The target is a DUF4296 domain-containing protein from Niabella.

Target sequence: MKLIFIFFIPFLLFCRPLNAQQPSGSSPQPKVVDAFLDFLTEKIHLTPTERNQMRPLIVGYFSETRRINKTITDPLQREQERAALKISYRKSFTPILGNQRATRFFTEEQLFRRKIREVLKGRNVKKN

Starting nanobody (VHH) binder, numbered sequentially rather than by an antibody scheme: QVQLQESGGGLVQPGGSLRLSCAASGFTLSTILASWVRQAPGEGREWVSYIGPGGGSEYYARSVKGRFTIARDNVKNTLYLLMDSLKSDDTAVYYCARLGLNRPSFKVFQHWGQGTQVTVSS

Here is the predicted structure of the unmutated complex.
């Protein structure tokens, strides 16, 4: 193979600066998003239209939360950034859900995350 | 300046195929959630498909799963929707949309293109 790895690296390095703007936060798995939407539908009574409109926002919100958790090591700065993120997403939720349900979203998210952590702990104990 | 420009709509017979394109400028598609949204006359908007940032998960609404394919060309900074086995129920204006976060301000934003008409009729 006379195509030297070095010549391919300059092209990848040009693309890598664009990918360096891509934080470590990845898109959440669709099954997790579906489970959360099912949970929300029960708790705050989403209509089918509201569920459809909320889904892309939830994907974005989960992706950014994951990025904050993985990249910010200072606990106080991490909490500040998570709070700022929630305030910004609440503004996007409000036209869909109204003020009260847009705020309740975050309480229900916290309960959902606790429920998921408890399930995963049970599975890990059984595997070990 | 941020722009999304859809193209590729038209009139097609049931069972036909179309490819929609969305040329993006002023931002990098791979850094945001990029999506297709449709609106039939007198109906609300429906999120049809999206692709996550960085080459992530793809989503399809149940009504189009198995028939539509979302794709992103990072070199051309263009989003595609490949539509196969079209039905009369797919008749709508199709919008390209982006969802993202402005990091300095923490503002969530949604930007929409002007839309392209898809009409499926015999």
């Amino acid at each position: 193979m006379k195509l030297i790895f070095i010549f391919f690296i300059p092209f990848l390095l040009f693309c890598r600066p664009l990918n360096a703007q891509q934080p470590s936060g990845s898109s959440p798995q669709p099954k997790v998003v579906d489970a959360f939407l099912d949970f929300l539908t029960e708790k705050i009574h989403l209509t089918p239209t509201e569920r459809n409109q909320m889904r892309p926002l939830i994907v974005g919100y989960f992706s950014e939360t994951r990025r904050i958790n993985k990249t910010i090591t200072d606990p106080l700065q991490r909490e500040q950034e998570r709070a700022a993120l929630k305030i910004s997403y609440r503004k996007s939720f409000t036209p869909i859900l109204g003020n009260q349900r847009a705020t309740r979203f975050f309480t229900e998210e916290q309960l959902f995350r606790r429920k998921i952590r408890e399930v995963l702990k049970g599975r890990n104990v059984k595997k070990n | 300046q941020v722009q999304l420009q859809e193209s590729g709509g038209g009139l097609v017979q049931p069972g036909g195929s179309l490819r929609l394109s969305c040329a993006a400028s002023g931002f990098t598609l791979s850094t945001i959630l990029a999506s297709w949204v449709r609106q039939a006359p007198g109906e609300g908007r429906e999120w049809v498909s999206y692709i996550g940032p960085g080459g992530g998960s793809e989503y399809y609404a149940r009504s189009v799963k198995g028939r539509f394919t979302i794709a992103r060309d990072n070199v051309k900074n263009t989003l595609y929707l490949l539509m196969d086995s079209l039905k009369s129920d797919d008749t709508a204006v199709y919008y390209c949309a982006r969802l993202g976060l402005n990091r300095p301000s923490f503002k969530v934003f949604q930007h929409w293109g002007q839309g392209t008409q898809v009409t499926v009729s015999s």

All structures and outcomes here are computed predictions, not experimental measurements.

The first round makes Y59E in the binder's CDR2. The starting design, the incumbent for now, cannot be placed reliably on the target, so Y59 has no known partners. Is predicted binding diminished in the Y59E variant? Yes, diminished, and the tyrosine stays. The variant has no reliable placement either, so contacts cannot explain the cost of trading an aromatic ring for a negative charge.

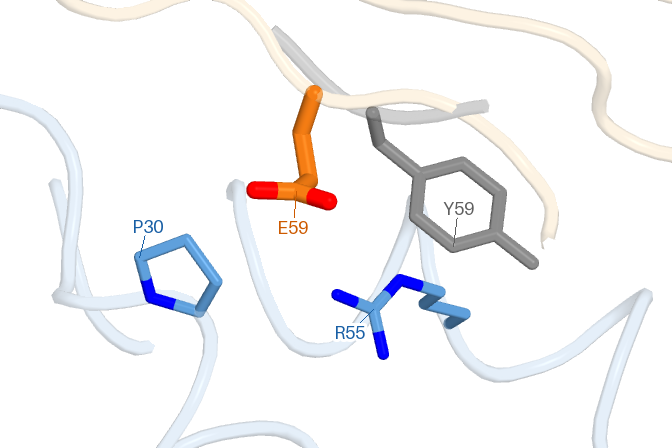
Y59E near target P30 and R55, with the old side chain in gray, the new one in orange and target residues in blue. The close-ups each come from a single predicted structure, whose polar contacts are dashed; a bond that most other predictions lack is treated as absent in the text.

Next comes S57M, at a CDR2 serine whose contacts are likewise unknown. Would S57M tighten or loosen the modelled grip on the target? Neither, likely. The variant does settle into a pose, with the long, nonpolar methionine against target S27 and V59, but this brings no clear advantage and the incumbent stands.

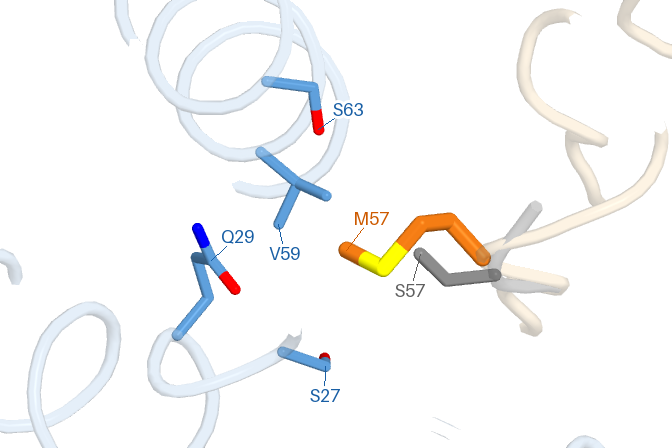
S57M with target S27, Q29, V59 and S63, the old binder superimposed on the variant.

In CDR1, L33A shortens a leucine that has no assignable partner. What does L33A do to the predicted strength of the complex? Weakens it, so L33 is kept. Alanine offers less nonpolar surface, but without a trustworthy pose the loss cannot be traced to any contact.

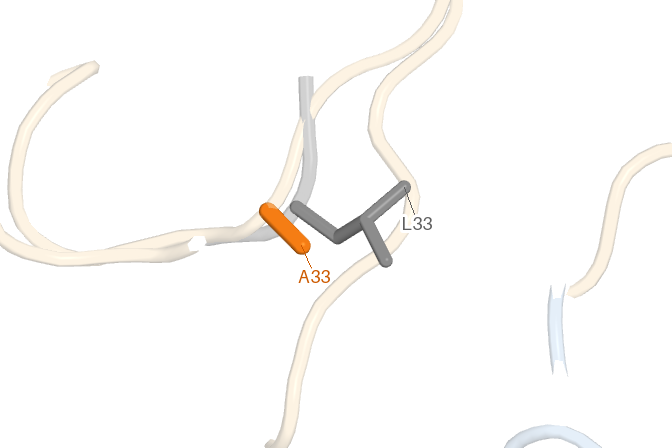
L33A with the binders superimposed and no target residue near enough to draw.

G54Y+G56H+V108S replaces two CDR2 glycines and a CDR3 valine, none with established contacts. Is computed binding diminished in this variant? Yes, diminished, and all three substitutions are dropped. The binder's position remains uncertain, and the effect of adding rings to CDR2 cannot be separated from that of making position 108 small and polar.

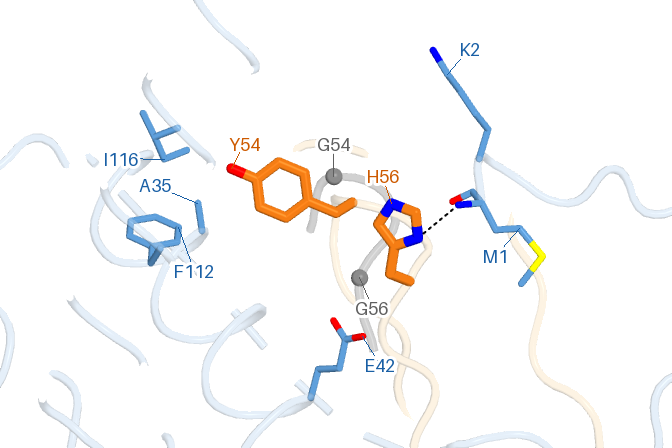
G54Y and G56H on superimposed binders, with target M1, K2, A35, E42, F112 and I116.

V108W changes that valine alone, its partners still undefined. Would V108W tighten or loosen the predicted grip? Loosen it, and the starting design remains the incumbent. Tryptophan may be too bulky here, though there is no dependable pose against which to check the idea.

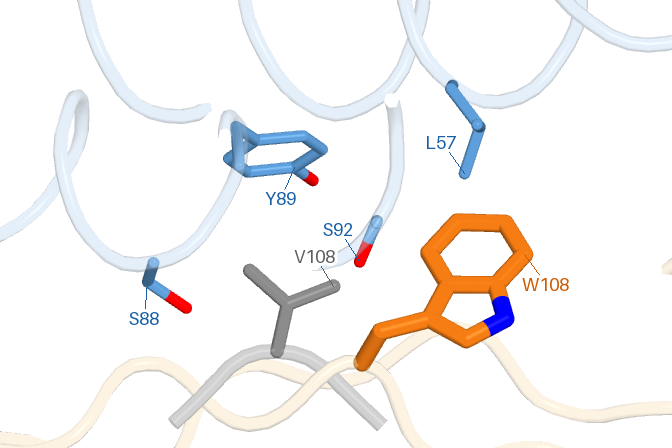
V108W with target L57, S88, Y89 and S92.

G54D+G55T+F106R alters two CDR2 glycines and a CDR3 phenylalanine, again with no contacts to go on. What does it do to the modelled strength of the complex? Strengthens it greatly, and this variant becomes the incumbent.

The binder now has a defined pose. Its R106 forms a salt bridge with target E81, rests against A84 and makes a backbone hydrogen bond to S88, while binder D54 and T55 have no consistent contact. Arginine plausibly suits this patch because its long stem can lie on a nonpolar surface while its charged tip reaches an acid. Replacing glycines may also stiffen CDR2, however, so no single substitution can take the credit.

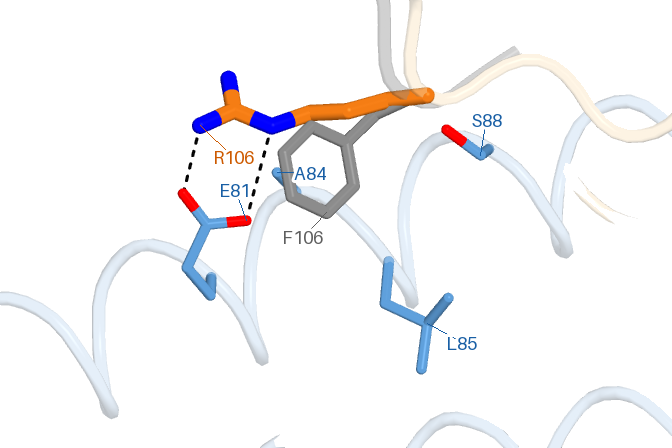
F106R with target E81, A84, L85 and S88.

In the new incumbent, binder Y59 lies against target R55, and this round makes Y59Q. Is predicted binding diminished in the Y59Q variant? Yes, sharply, so Y59 is retained. With glutamine the binder no longer has a reliable pose. A flat aromatic ring makes a good surface for an arginine to lie on, and the setbacks with both glutamate and glutamine suggest that a flexible polar chain cannot stand in for it.

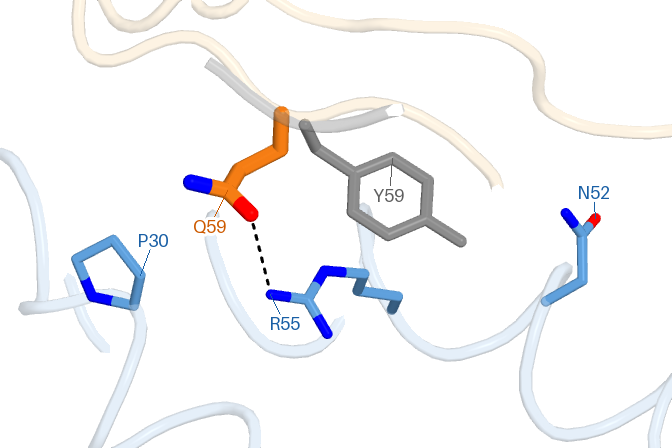
Y59Q with target P30, N52 and R55.

V108Y enlarges the CDR3 valine, which now nestles against S88, Y89 and S92 on a target helix. Would V108Y tighten or loosen the computed grip? Loosen it considerably, and valine stays. The tyrosine touches target L57, Y89 and S92, but the binder shifts and its L99 loses contact with target L57. The site seems to suit a compact nonpolar side chain, which would also account for the tryptophan result.

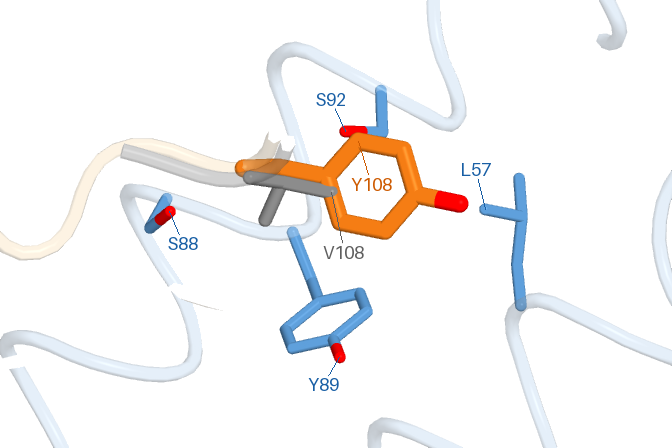
V108Y with target L57, S88, Y89 and S92, the old binder superimposed on the variant.

G52L adds a side chain at a CDR2 glycine that makes no lasting contact with the target. What does G52L do to the expected strength of the complex? Strengthens it, and L52 is carried forward. The leucine packs against target S27 and V59. Nearby, binder D54 gains contact with target G25 and a hydrogen bond to the backbone of S26. Leucine probably fills a gap between the target's loop and helix, steadying the loop where the aspartate can reach it.

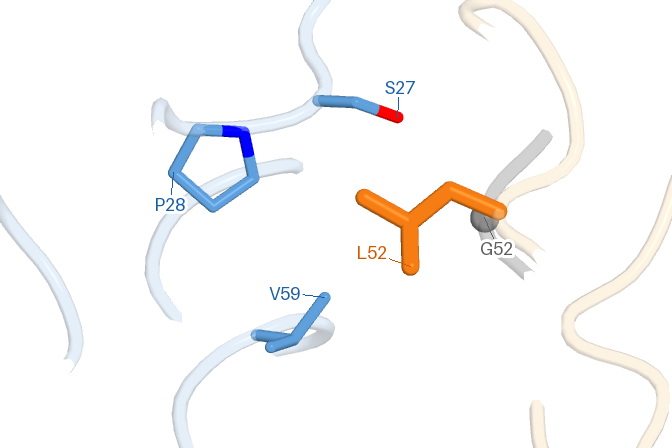
G52L with target S27, P28 and V59.

D54I+R106V+V108T changes three interface residues together. Binder D54 touches target G25 and S27 and hydrogen-bonds to S26 and S27, binder R106 pairs with target E81, and binder V108 sits against target S88, Y89 and S92. Is modelled binding diminished in this variant? Yes, severely, and the incumbent holds. No credible pose remains. Removing the aspartate's hydrogen bonds, removing the salt bridge and adding a hydroxyl at a packing site could each contribute, but this round cannot tell them apart.

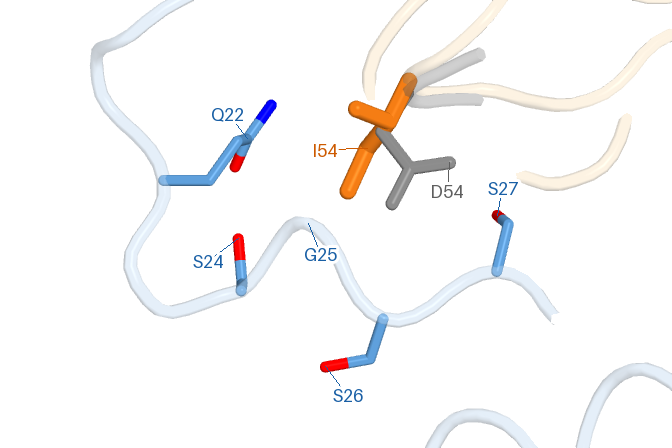
D54I with target Q22 and S24 through S27, the variant superimposed on the earlier design's pose.

D54N swaps an acid for its amide at the residue that hydrogen-bonds to the backbone of target S26 and S27 and to the S27 side chain. Would D54N tighten or loosen the predicted grip? Loosen it greatly, so D54 is kept. The binder moves, and N54 finds no stable partner. Because the two side chains are nearly the same size, the likely difference is chemical: a charged carboxylate accepts hydrogen bonds from backbone NH groups and a serine hydroxyl more strongly than a neutral amide does.

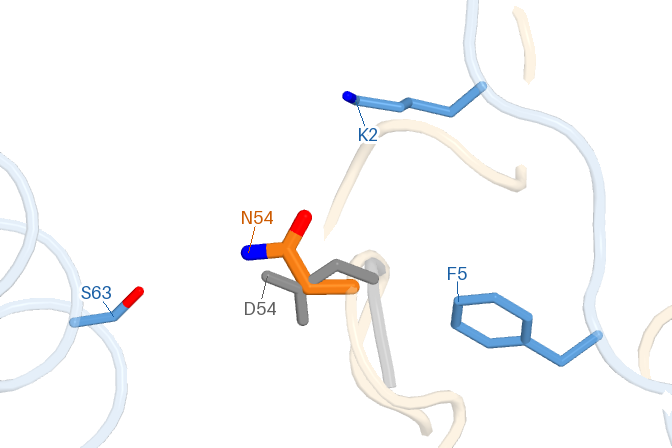
D54N with target K2, F5 and S63, the old binder superimposed on the variant.

Next is L29S+L52Y+D54L. Binder L29 in CDR1 has no regular target contact, L52 leans on target S27 and V59, and D54 holds the target loop from G25 to S27. What does the combination do to the computed strength of the complex? Weakens it greatly, and it is discarded. The variant cannot be placed with any certainty. Given the D54N result, losing the aspartate may be enough to explain this, which leaves the separate effects of L29S and L52Y unknown.

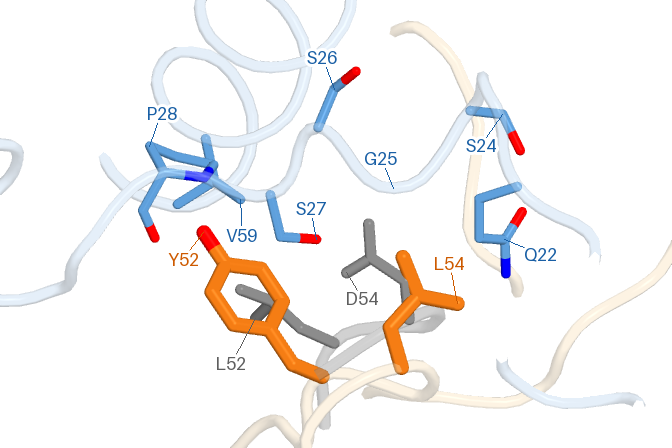
D54L and L52Y superimposed on the earlier design's pose, with target residues including G25, S26, S27 and V59.

R103F replaces a CDR3 arginine that forms a salt bridge with target E64 while lying against target R67, close to its like charge. Is predicted binding diminished in the R103F variant? Yes, by a wide margin, and R103 stays. The variant has no well-defined pose. Phenylalanine would relieve any repulsion from R67, but the attraction to E64 appears to be worth much more. A contact that looks unfavorable has to be weighed against everything else the residue does.

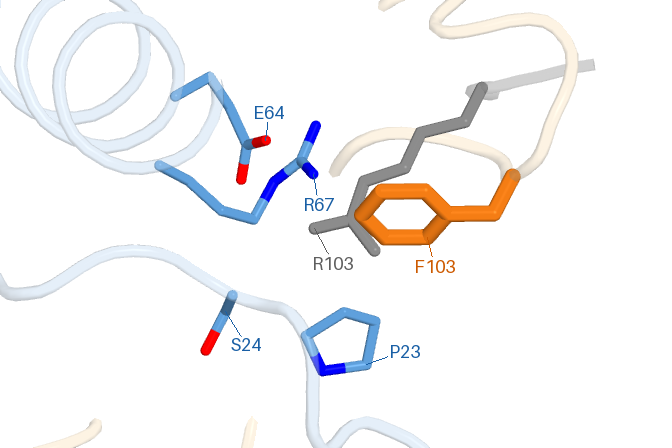
R103F with target P23, S24, E64 and R67.

Also in CDR3, L101Y replaces a leucine that rests on target E64. Would L101Y tighten or loosen the modelled grip? Tighten it, and Y101 joins the incumbent. The tyrosine keeps the E64 contact and also reaches target L85. Binder V108 meanwhile gains a backbone hydrogen bond to target S88 and gives up its contact with S92. The longer ring probably helps by spanning two helical stretches of the target, perhaps seating CDR3 a little differently as it does so.

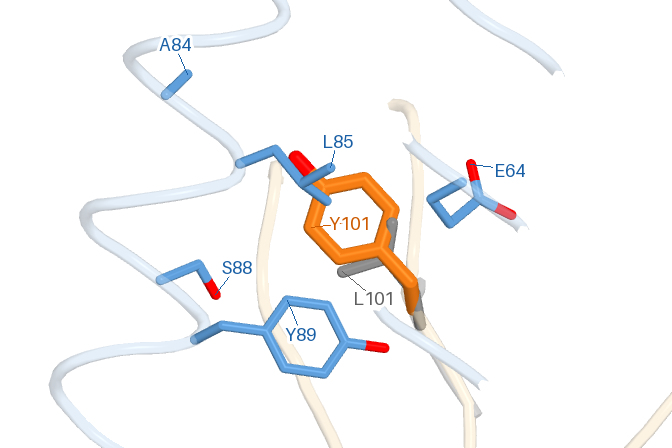
L101Y with target E64, A84, L85, S88 and Y89.

T55N changes a CDR2 threonine that by now touches target P23. What does T55N do to the predicted strength of the complex? Nothing notable, so T55 remains. The asparagine only grazes target S27 and P28, while binder L33 picks up a contact with target P56. Either the P23 contact contributes little, or the small changes offset each other.

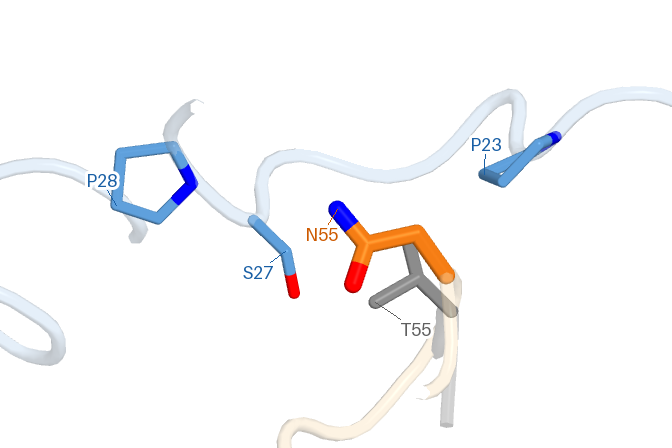
T55N with target P23, S27 and P28.

L99I moves the branch point of a CDR3 side chain that sits on target P56 and L57. Is computed binding diminished in the L99I variant? No, it is essentially undiminished, but with no clear gain the incumbent keeps L99. Isoleucine touches the same target residues, which suggests that this nonpolar patch accepts either shape at this size.

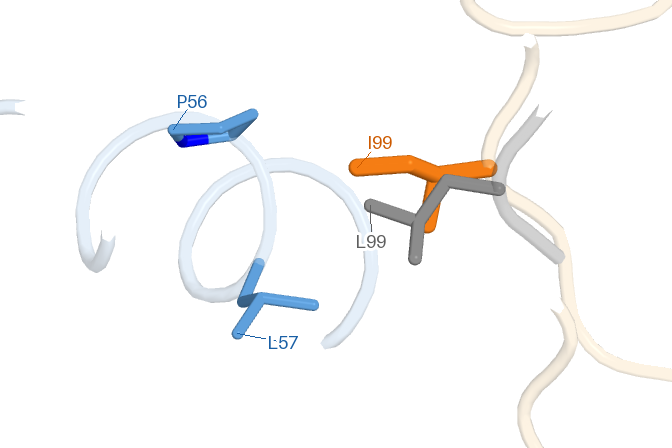
L99I with target P56 and L57.

S105T adds a methyl group to a CDR3 serine with no persistent target contact. Would S105T tighten or loosen the expected grip? Probably neither, and S105 is retained. Threonine does not engage the target either, so this conservative substitution presumably has little to act on.

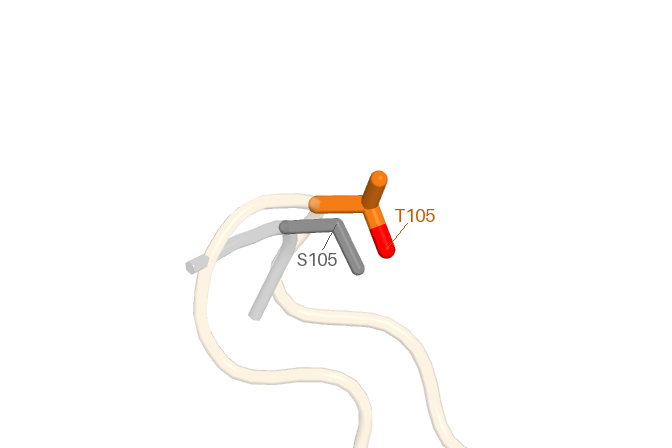
S105T on superimposed binders, with no target residue close enough to show.

T55F+R103Y+R106Y installs three aromatic rings. Binder T55 touches target P23, while binder R103 and R106 form salt bridges with target E64 and E81, respectively. What does the combination do to the modelled strength of the complex? Weakens it greatly, and the incumbent is unchanged.

F55 makes no sustained contact. Y103 hydrogen-bonds to target E64 and still lies against R67, and Y106 hydrogen-bonds to target E81 while keeping the contacts with A84 and S88. Binder V108 regains target S92 but loses its backbone hydrogen bond to S88. The likely lesson, consistent with R103F, is that neutral hydrogen bonds to these glutamates are a poor replacement for salt bridges, although the loss cannot be assigned to any one substitution.

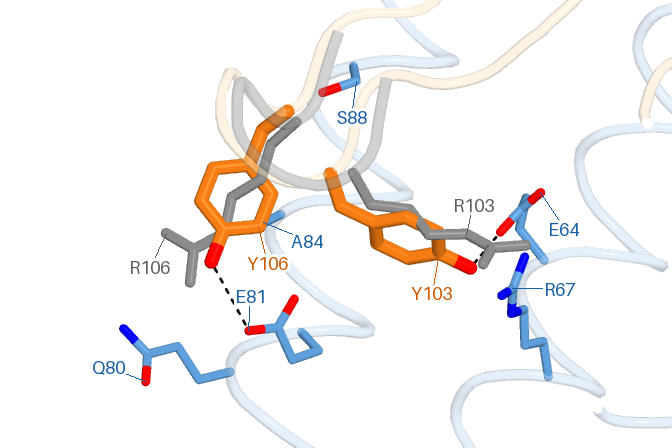
R106Y and R103Y with target E64, R67, Q80, E81, A84 and S88.

The best design overall is G52L+G54D+G55T+L101Y+F106R. It is predicted to bind far better than the starting nanobody, and its interface is modelled with confidence.

Final sequence: QVQLQESGGGLVQPGGSLRLSCAASGFTLSTILASWVRQAPGEGREWVSYILPDTGSEYYARSVKGRFTIARDNVKNTLYLLMDSLKSDDTAVYYCARLGYNRPSRKVFQHWGQGTQVTVSS

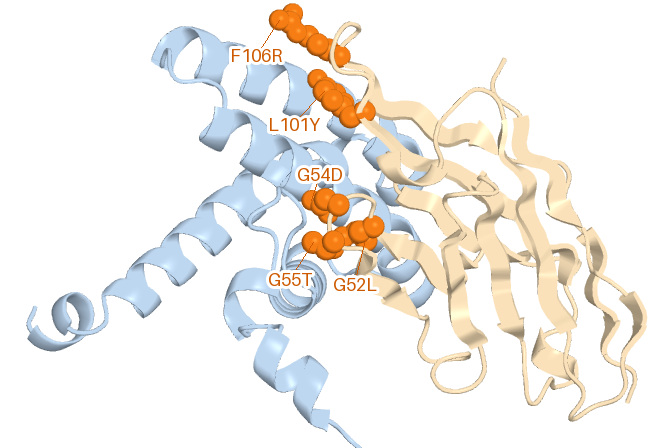
The whole final complex, with the target in pale blue, the binder in pale orange and the side chains that differ from the start as orange spheres.

Against this target, the predictions favor a CDR3 that brings positive charge and well-fitted packing to the helices. Arginine at binder position 103 pairs with target E64, and arginine at 106 with target E81, although position 106 is only ever tested alongside other substitutions. Tyrosine at 101 spans target E64 and L85, leucine or isoleucine at 99 covers target P56 and L57, and a compact valine at 108 fits against target S88 and Y89.

In CDR2, they favor aspartate at 54 to hydrogen-bond with the target loop at S26 and S27, leucine at 52 against target V59, and tyrosine at 59 against target R55. Binder L33 in CDR1 also rests on target V59. Binder Y50 and the framework residues R45 and W47 meet the target helix between N52 and P56, but no round tests them. Positions 55 and 105 tolerate the small polar swaps tried, without benefit.

The predictions argue against neutralizing D54, even to asparagine, and against trading the CDR3 arginines for uncharged residues. They also disfavor shortening L33 to alanine, replacing the Y59 ring with a flexible polar chain, and putting a large aromatic at 108. Added bulk is favored where it reaches new target surface while preserving the charged contacts, as at binder positions 52 and 101.